# Fitting a minibinder to an XkdX family protein

How can a small protein cover greasy side chains while accommodating the charges and backbone groups around them? This largely helical site on an XkdX family protein from Eubacteriales poses that problem, with phenylalanine and methionine set among lysines and acidic residues. All structures and binding effects described here are computed rather than measured.

Target: MKILISNKYYKTKEEAIEKLDVFFAMGKLTIDEYMELTMLAETVYTPPVVEPLPEEVPVEGTLAV

Starting binder, with 87 residues: SERARLRLYIRVQARVARRLIRRYRRRGDPVGAAIIEAALRIVLAFRGSSIDELMRSNGRGFRTLRRRAPHLLSAEEIRALEAERRQ

In silico complex, binder last:
């Protein structure tokens, strides 16, 4: 799941979170894994109006838009 | 503690399951809703003391999901989770 979320396999954050919800409801994730993956989805799926940071850049305002 | 973590796990898992059930019913997906309902029933009836035991108890429901409601989770998504677990 980390690989899929990190590569933006899902089109939206909400789609990614629904899939995590299904895995969790079916007992396939621990709470720690569920929280980690949800937080990753929140980080990766920034609104498309502004291009995301290249993840390694420390200052948000210096990113190519 | 382990007991506190188990209680938390059950509470959160049940909340997520209820939200999914409502969503799938509203969406017109009674098969998906039924799969999640069966998992919720297992969670609410669980009498053991281990999160690992609870997660194993849900395992049969996951096989049913793969067979009867593959639209909920694709084979690719399932393999991605399983591959992480082998690490």
């Amino acid at each position: 799941m980390k690989i899929l979320i990190s590569n933006k396999y899902y089109k939206t954050k909400e789609e990614a979170i629904e899939k995590l919800d299904v895995f969790f409801a079916m007992g396939k994730l621990t709470i720690d894994e569920y929280m980690e993956l949800t937080m990753l989805a929140e980080t990766v799926y920034t609104p498309p109006v502004v291009e995301p940071l290249p993840e390694e850049v420390p200052v948000e305002g210096t990113l190519a838009v | 503690s382990e007991r506190a973590r188990l209680r938390l796990y059950i509470r959160v898992q049940a909340r997520v399951a209820r939200r999914l059930i409502r969503r799938y019913r509203r969406r017109g997906d009674p098969v998906g809703a039924a799969i999640i309902e069966a998992a919720l029933r297992i969670v609410l009836a669980f009498r053991g003391s281990s999160i690992d035991e609870l997660m194993r108890s849900n395992g049969r429901g996951f096989r049913t999901l793969r067979r009867r409601a593959p639209h909920l989770l694709s084979a690719e998504e399932i393999r991605a989770l399983e591959a992480e677990r082998r690490q």

Each mutant is made from the running best, initially the starting binder, and compared with it. Substitutions always refer to the binder.

## 1. F62Y

Does F62Y bind more tightly or more loosely than the running best? Neither; it is predicted to bind about as well. On binder helix 3, the hydroxylated ring still rests against target Phe23 and Lys28 but loses Met26. The remaining contacts apparently suffice.

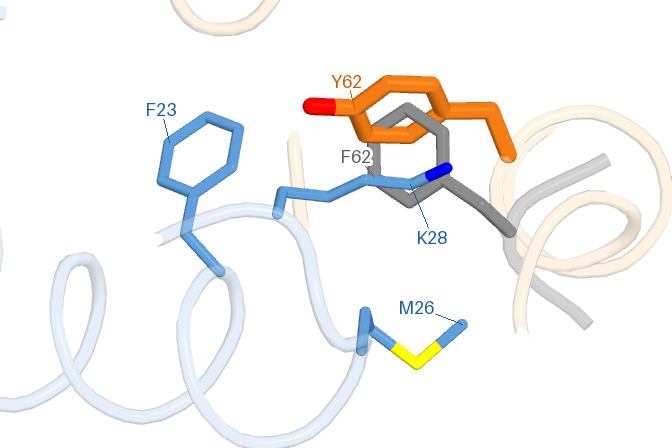
F62Y beside target Phe23, Met26 and Lys28, with the old side chain gray, the new one orange and target residues blue. The close-ups each come from a single predicted structure, whose polar contacts are dashed; a bond that most other predictions lack is treated as absent in the text.

## 2. L20V+L81G

True or false: L20V+L81G would outperform the running best? False; the two are predicted to tie. On helix 1, the shorter Val20 keeps target Asp21 but loses Val22. On helix 4, Gly81 gives up target Met1 and Phe23 while gaining a backbone hydrogen bond to Lys28. New polar contacts elsewhere may offset the losses.

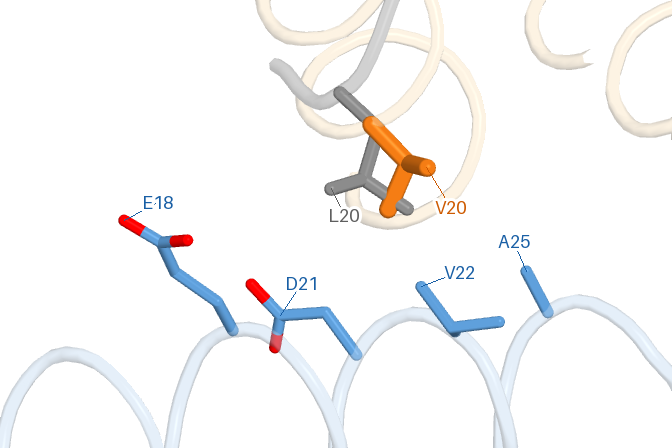
L20V beside target Glu18, Asp21, Val22 and Ala25.

## 3. L8N+I35T

How does L8N+I35T change affinity? The prediction leaves it about unchanged. Binder Leu8 on helix 1 meets target Ile31, and binder Ile35 on helix 2 meets target Met26. Their polar replacements only graze these partners, suggesting that neither hydrophobic contact is essential.

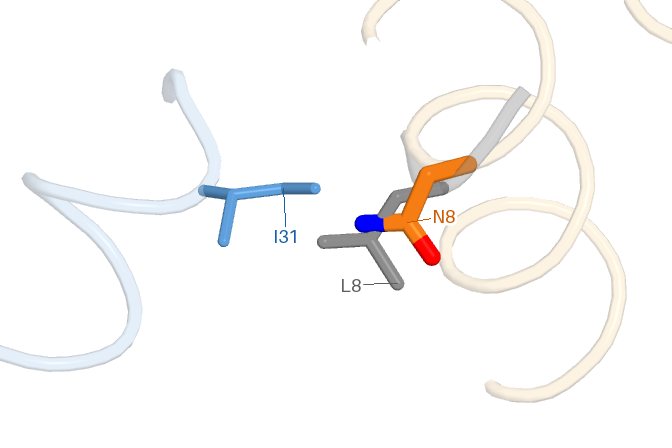
L8N beside target Ile31.

## 4. I36L+E76V

What does I36L+E76V do to target engagement? Little change is predicted. Leu36 on helix 2 largely withdraws from target Met26. Val76 on helix 4 still touches target Tyr9 but cannot keep glutamate's hydrogen bond to it, so that bond seems dispensable.

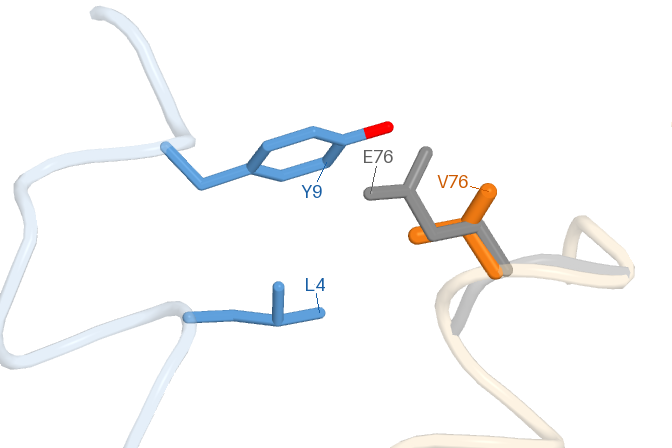
E76V beside target Leu4 and Tyr9.

## 5. L20Y+L73G

Does L20Y+L73G improve complementarity? No, predicted binding is far worse. Binder Leu20 lies against target Asp21 and Val22, while Leu73, in a binder loop, covers target Lys19, Val22 and Phe23. The mutant cannot be placed reliably. Tyrosine may crowd this patch or glycine may uncover it, but their effects cannot be separated.

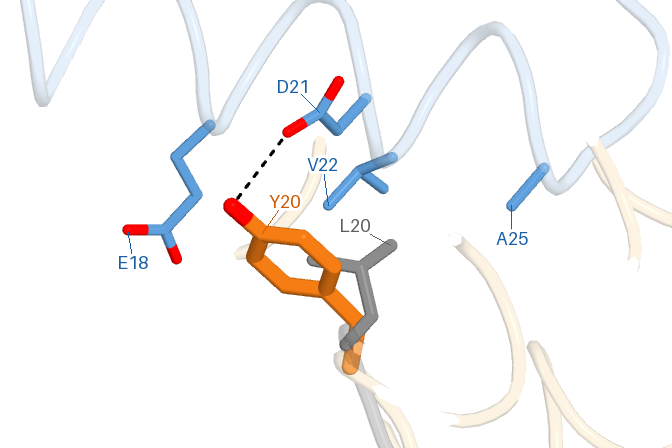
L20Y with target Glu18, Asp21, Val22 and Ala25.

## 6. Y9V

Does Y9V tighten or loosen binding? Neither, according to the prediction. Binder Tyr9 on helix 1 touches target Phe24, Thr30 and Ile31 and hydrogen-bonds to the Leu29 backbone. Valine retains only the Ile31 contact, so a well-connected residue can still be replaceable.

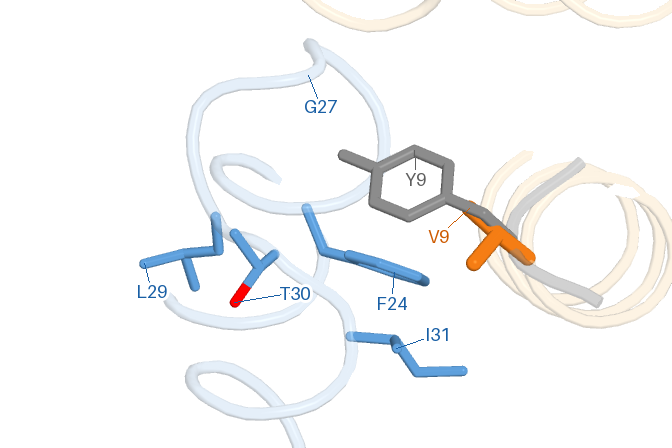
Y9V beside target Phe24, Leu29, Thr30 and Ile31.

## 7. L20K+A80R

True or false: L20K+A80R would outperform the running best? False; it is predicted to fall far behind. Long cations replace binder Leu20, beside target Asp21 and Val22, and helix 4's Ala80, beside target Leu4. No dependable bound arrangement emerges. Burying either charge against hydrocarbon could be costly.

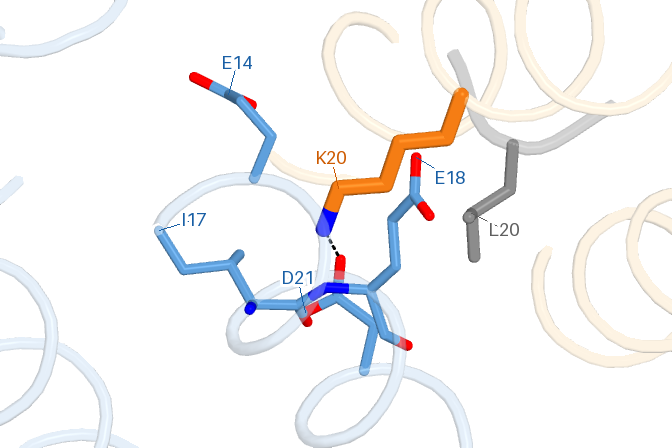
L20K, with the old binder laid onto the new pose, near target Glu14, Ile17, Glu18 and Asp21.

## 8. E76M+E77V

How does E76M+E77V change affinity? It is predicted to lower it sharply. Binder Glu77 nestles among target Leu4, Tyr10, Lys19 and Phe23, hydrogen-bonding to Tyr10 and pairing with Lys19's charge. Valine can do neither, and the mutant's placement is uncertain. Since mutant 4 tolerates losing binder Glu76, position 77 is the likelier cause, though methionine may contribute.

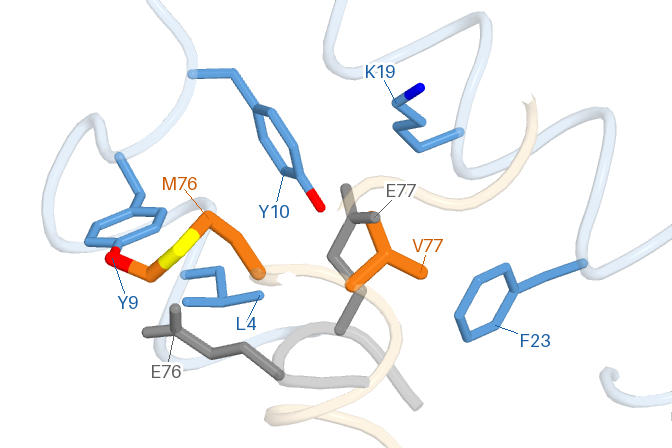
E76M+E77V with target Leu4, Tyr9, Tyr10, Lys19 and Phe23.

## 9. A17Q+N58Q

What does A17Q+N58Q do to target engagement? Stronger engagement is predicted, and this mutant becomes the running best. On helix 1, Ala17 only brushes target Ala25, whereas Gln17 presses against it and hydrogen-bonds to its backbone. On helix 3, Gln58 bonds to that backbone too, keeping asparagine's contacts with target Met26 and Gly27.

Nearby, binder Gly59 gains a backbone bond to target Met26, while binder Tyr9 and Gln13 lose their bonds to target Leu29 and Ala25, respectively. Glutamine's reach plausibly helps satisfy the target's backbone, but neither substitution can be credited alone.

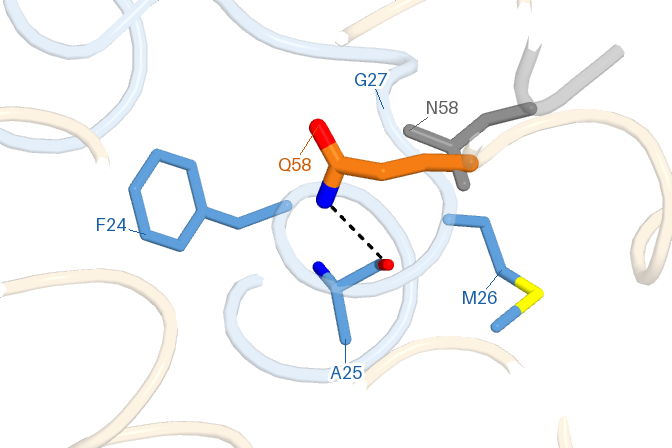
N58Q beside target Phe24, Ala25, Met26 and Gly27.

## 10. L73R

Does L73R improve complementarity? No, predicted binding worsens. Leucine covers target Lys19, Val22 and Phe23, but arginine finds no lasting partner. The binder shifts, and its Gln17 bond to target Ala25 disappears. This suggests that a hydrophobic loop residue helps position the whole interface.

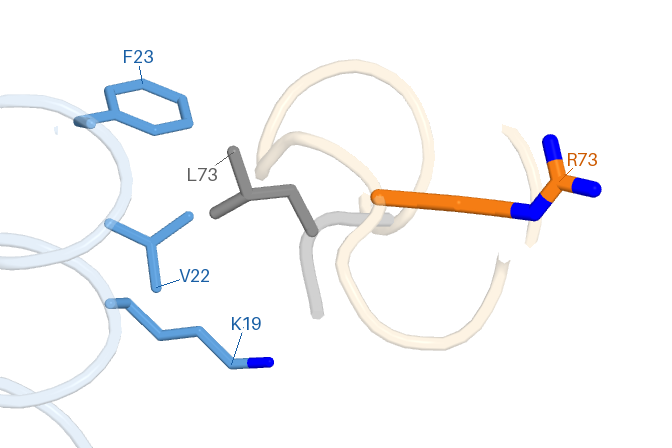
L73R with target Lys19, Val22 and Phe23.

## 11. G59F

Does G59F bind more tightly or more loosely than the running best? Neither; modelled binding is similar. On helix 3, glycine's backbone bond to target Met26 gives way to phenylalanine's packing against Gly27 and Lys28, perhaps an even trade.

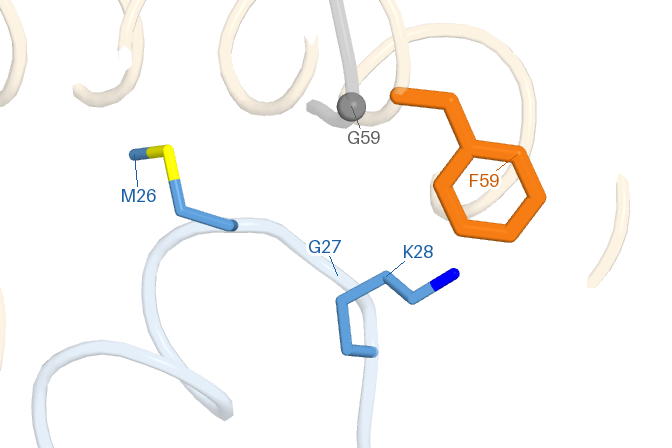
G59F beside target Met26, Gly27 and Lys28.

## 12. E76V+E77R

True or false: E76V+E77R would outperform the running best? False; it is expected to underperform. Binder Val76 loses steady contact, and Arg77 abandons glutamate's network to lean on target Tyr9. Because mutant 4 tolerates E76V, reversing the charge that faces target Lys19 is the more plausible cause.

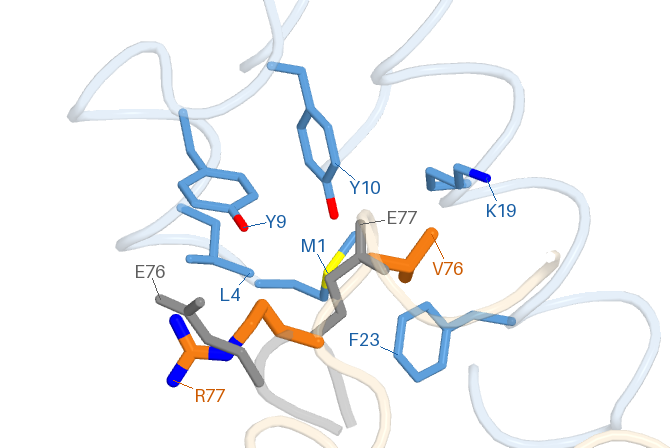
E76V+E77R with target Leu4, Tyr9, Tyr10, Lys19 and Phe23.

## 13. R27Y

How does R27Y change affinity? Computed affinity stays about the same. Arg27 on helix 1 forms a salt bridge with target Glu18, whereas tyrosine makes no persistent contact. The bridge may be worth little because water competes for both charges.

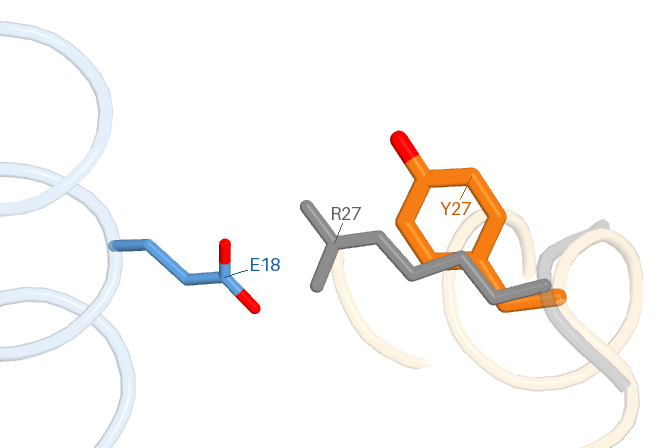
R27Y with target Glu18.

## 14. Q13W+A80I

What does Q13W+A80I do to target engagement? Weaker engagement is predicted. Trp13 on helix 1 keeps glutamine's contacts with target Phe24 and adds Ala25 and Gly27, while binder Ile80 still meets target Leu4. However, binder Gln58 and Gly59 lose their bonds to the target backbone. Extra bulk at either position may disturb more useful contacts than it creates.

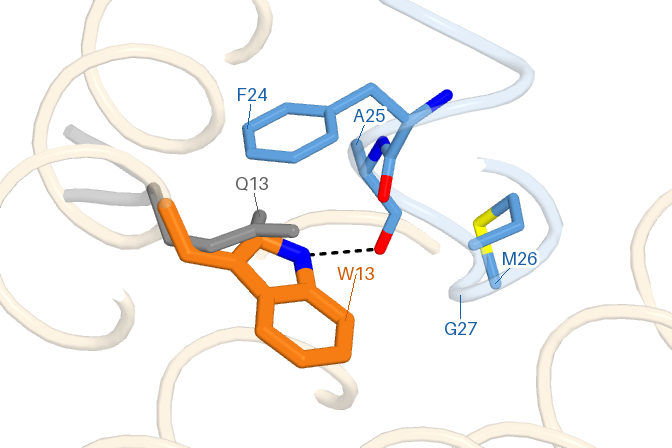
Q13W beside target Phe24, Ala25, Met26 and Gly27.

## 15. L8R+R23L

Does L8R+R23L improve complementarity? Yes, predicted binding improves, and both substitutions join the running best. Binder Arg8 preserves the contact with target Ile31, presumably through its hydrocarbon stem. Further along helix 1, Leu23 replaces a salt bridge to target Glu18 with simple packing. These contacts do not clearly explain the gain or show which substitution supplies it.

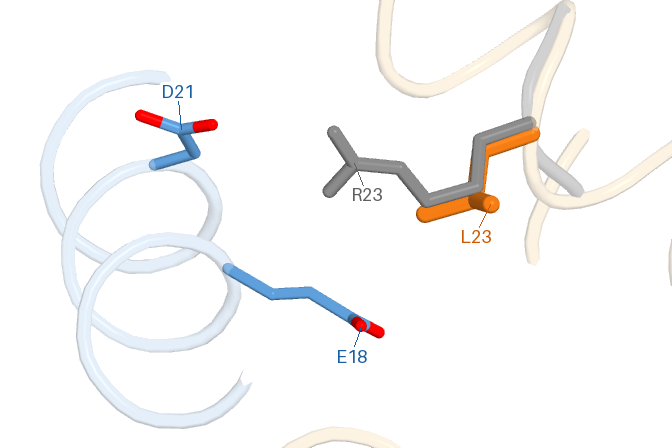
R23L beside target Glu18 and Asp21.

## 16. S74A+R85P

Does S74A+R85P bind more tightly or more loosely than the running best? More loosely, by prediction. Binder loop position 74 only skims target Tyr9 either way. On helix 4, Pro85 loses arginine's hydrogen bond to the target Lys28 backbone, and contacts with target Met1, Val22 and Phe23 are lost elsewhere. Proline lacks a backbone NH and may distort the helix end.

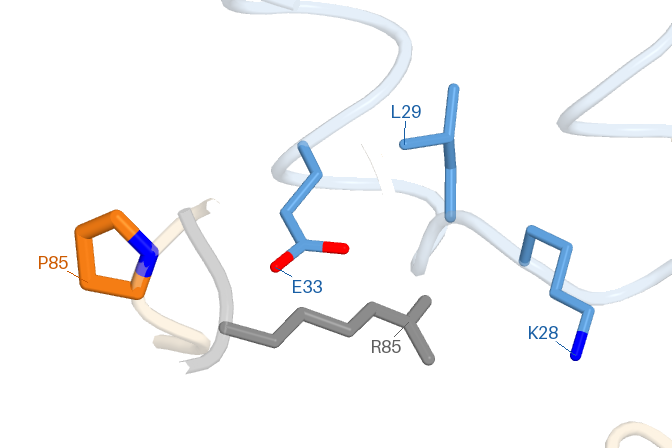
R85P with target Lys28, Leu29 and Glu33.

## 17. R85Q

True or false: R85Q would outperform the running best? True; it is predicted to bind better and is carried forward. Binder Arg85 bonds to the backbone of target Lys28 but brings a positive charge close to that lysine's own. Neutral glutamine keeps the bond, so relief of repulsion probably explains the gain.

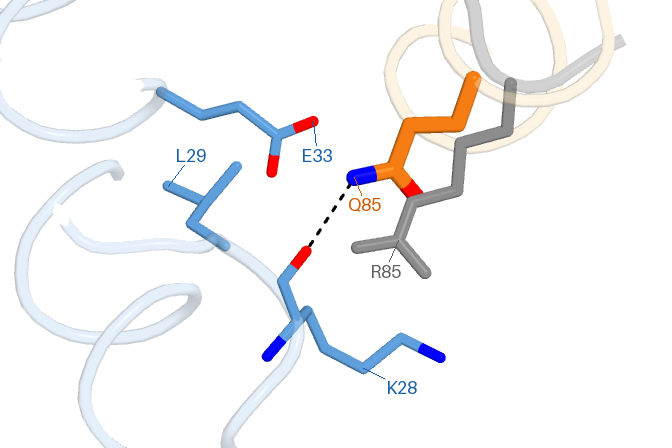
R85Q beside target Lys28, Leu29 and Glu33.

## 18. V12L+E84L

How does V12L+E84L change affinity? It is predicted to lower it. On helix 1, Leu12 keeps target Phe24 but exchanges Ile31 for Tyr34. On helix 4, Leu84 cannot reproduce glutamate's hydrogen bonds to the backbone of target Met1 and Lys2. That loss is a plausible cause, although the larger residue at position 12 may also matter.

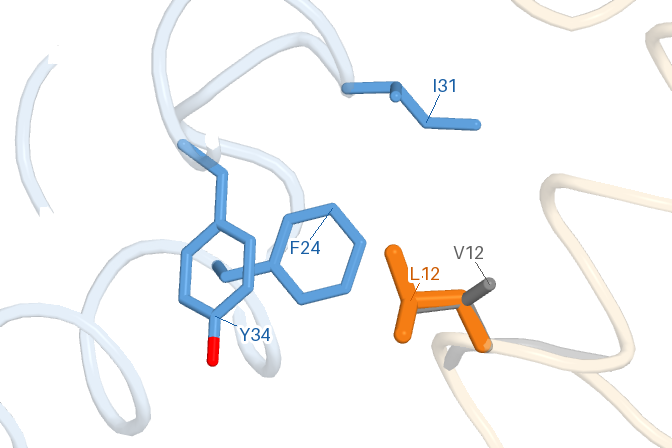
V12L beside target Phe24, Ile31 and Tyr34.

## What this target wants

The overall best carries L8R+A17Q+R23L+N58Q+R85Q. It is predicted to bind far better than the starting binder, with a confidently modelled interface.

Final binder: SERARLRRYIRVQARVQRRLIRLYRRRGDPVGAAIIEAALRIVLAFRGSSIDELMRSQGRGFRTLRRRAPHLLSAEEIRALEAEQRQ

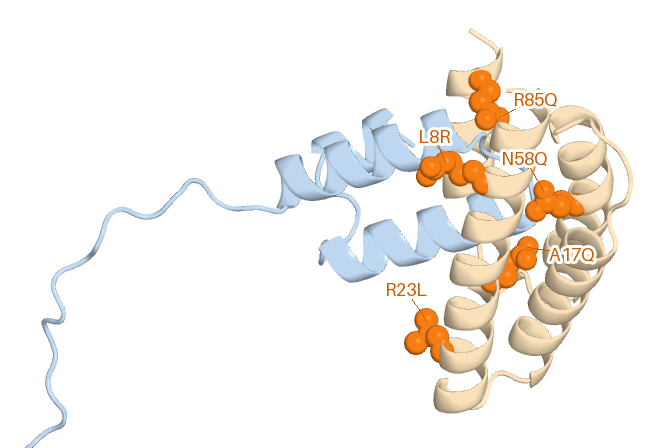
The final complex, with the target pale blue, the binder pale orange and side chains that differ from the start as orange spheres.

The predictions favor hydrophobic cover for target Val22 and Phe23, provided by binder Leu20 and Leu73, with an aromatic ring at position 62 and Val12 against target Phe24. Around this core they favor polar groups that reach the target's backbone: binder Gln17 and Gln58 for target Ala25, binder Gln13 for target Phe24, binder Glu84 for the target's amino terminus, and neutral Gln85 for target Lys28. Binder Glu77 appears especially valuable, matching both Tyr10 and Lys19 on the target. Arg8 and Leu23 in the binder are favored as a pair.

Binder positions 9, 27, 35, 36, 59, 76 and 81 tolerate at least some change. The predictions argue against arginine at 73 and positive charge at 85. With less certainty, because the substitutions come in pairs, they also disfavor tyrosine or lysine at 20, glycine at 73, added bulk at 13 or 80, proline at 85, and loss of glutamate at 77 or 84.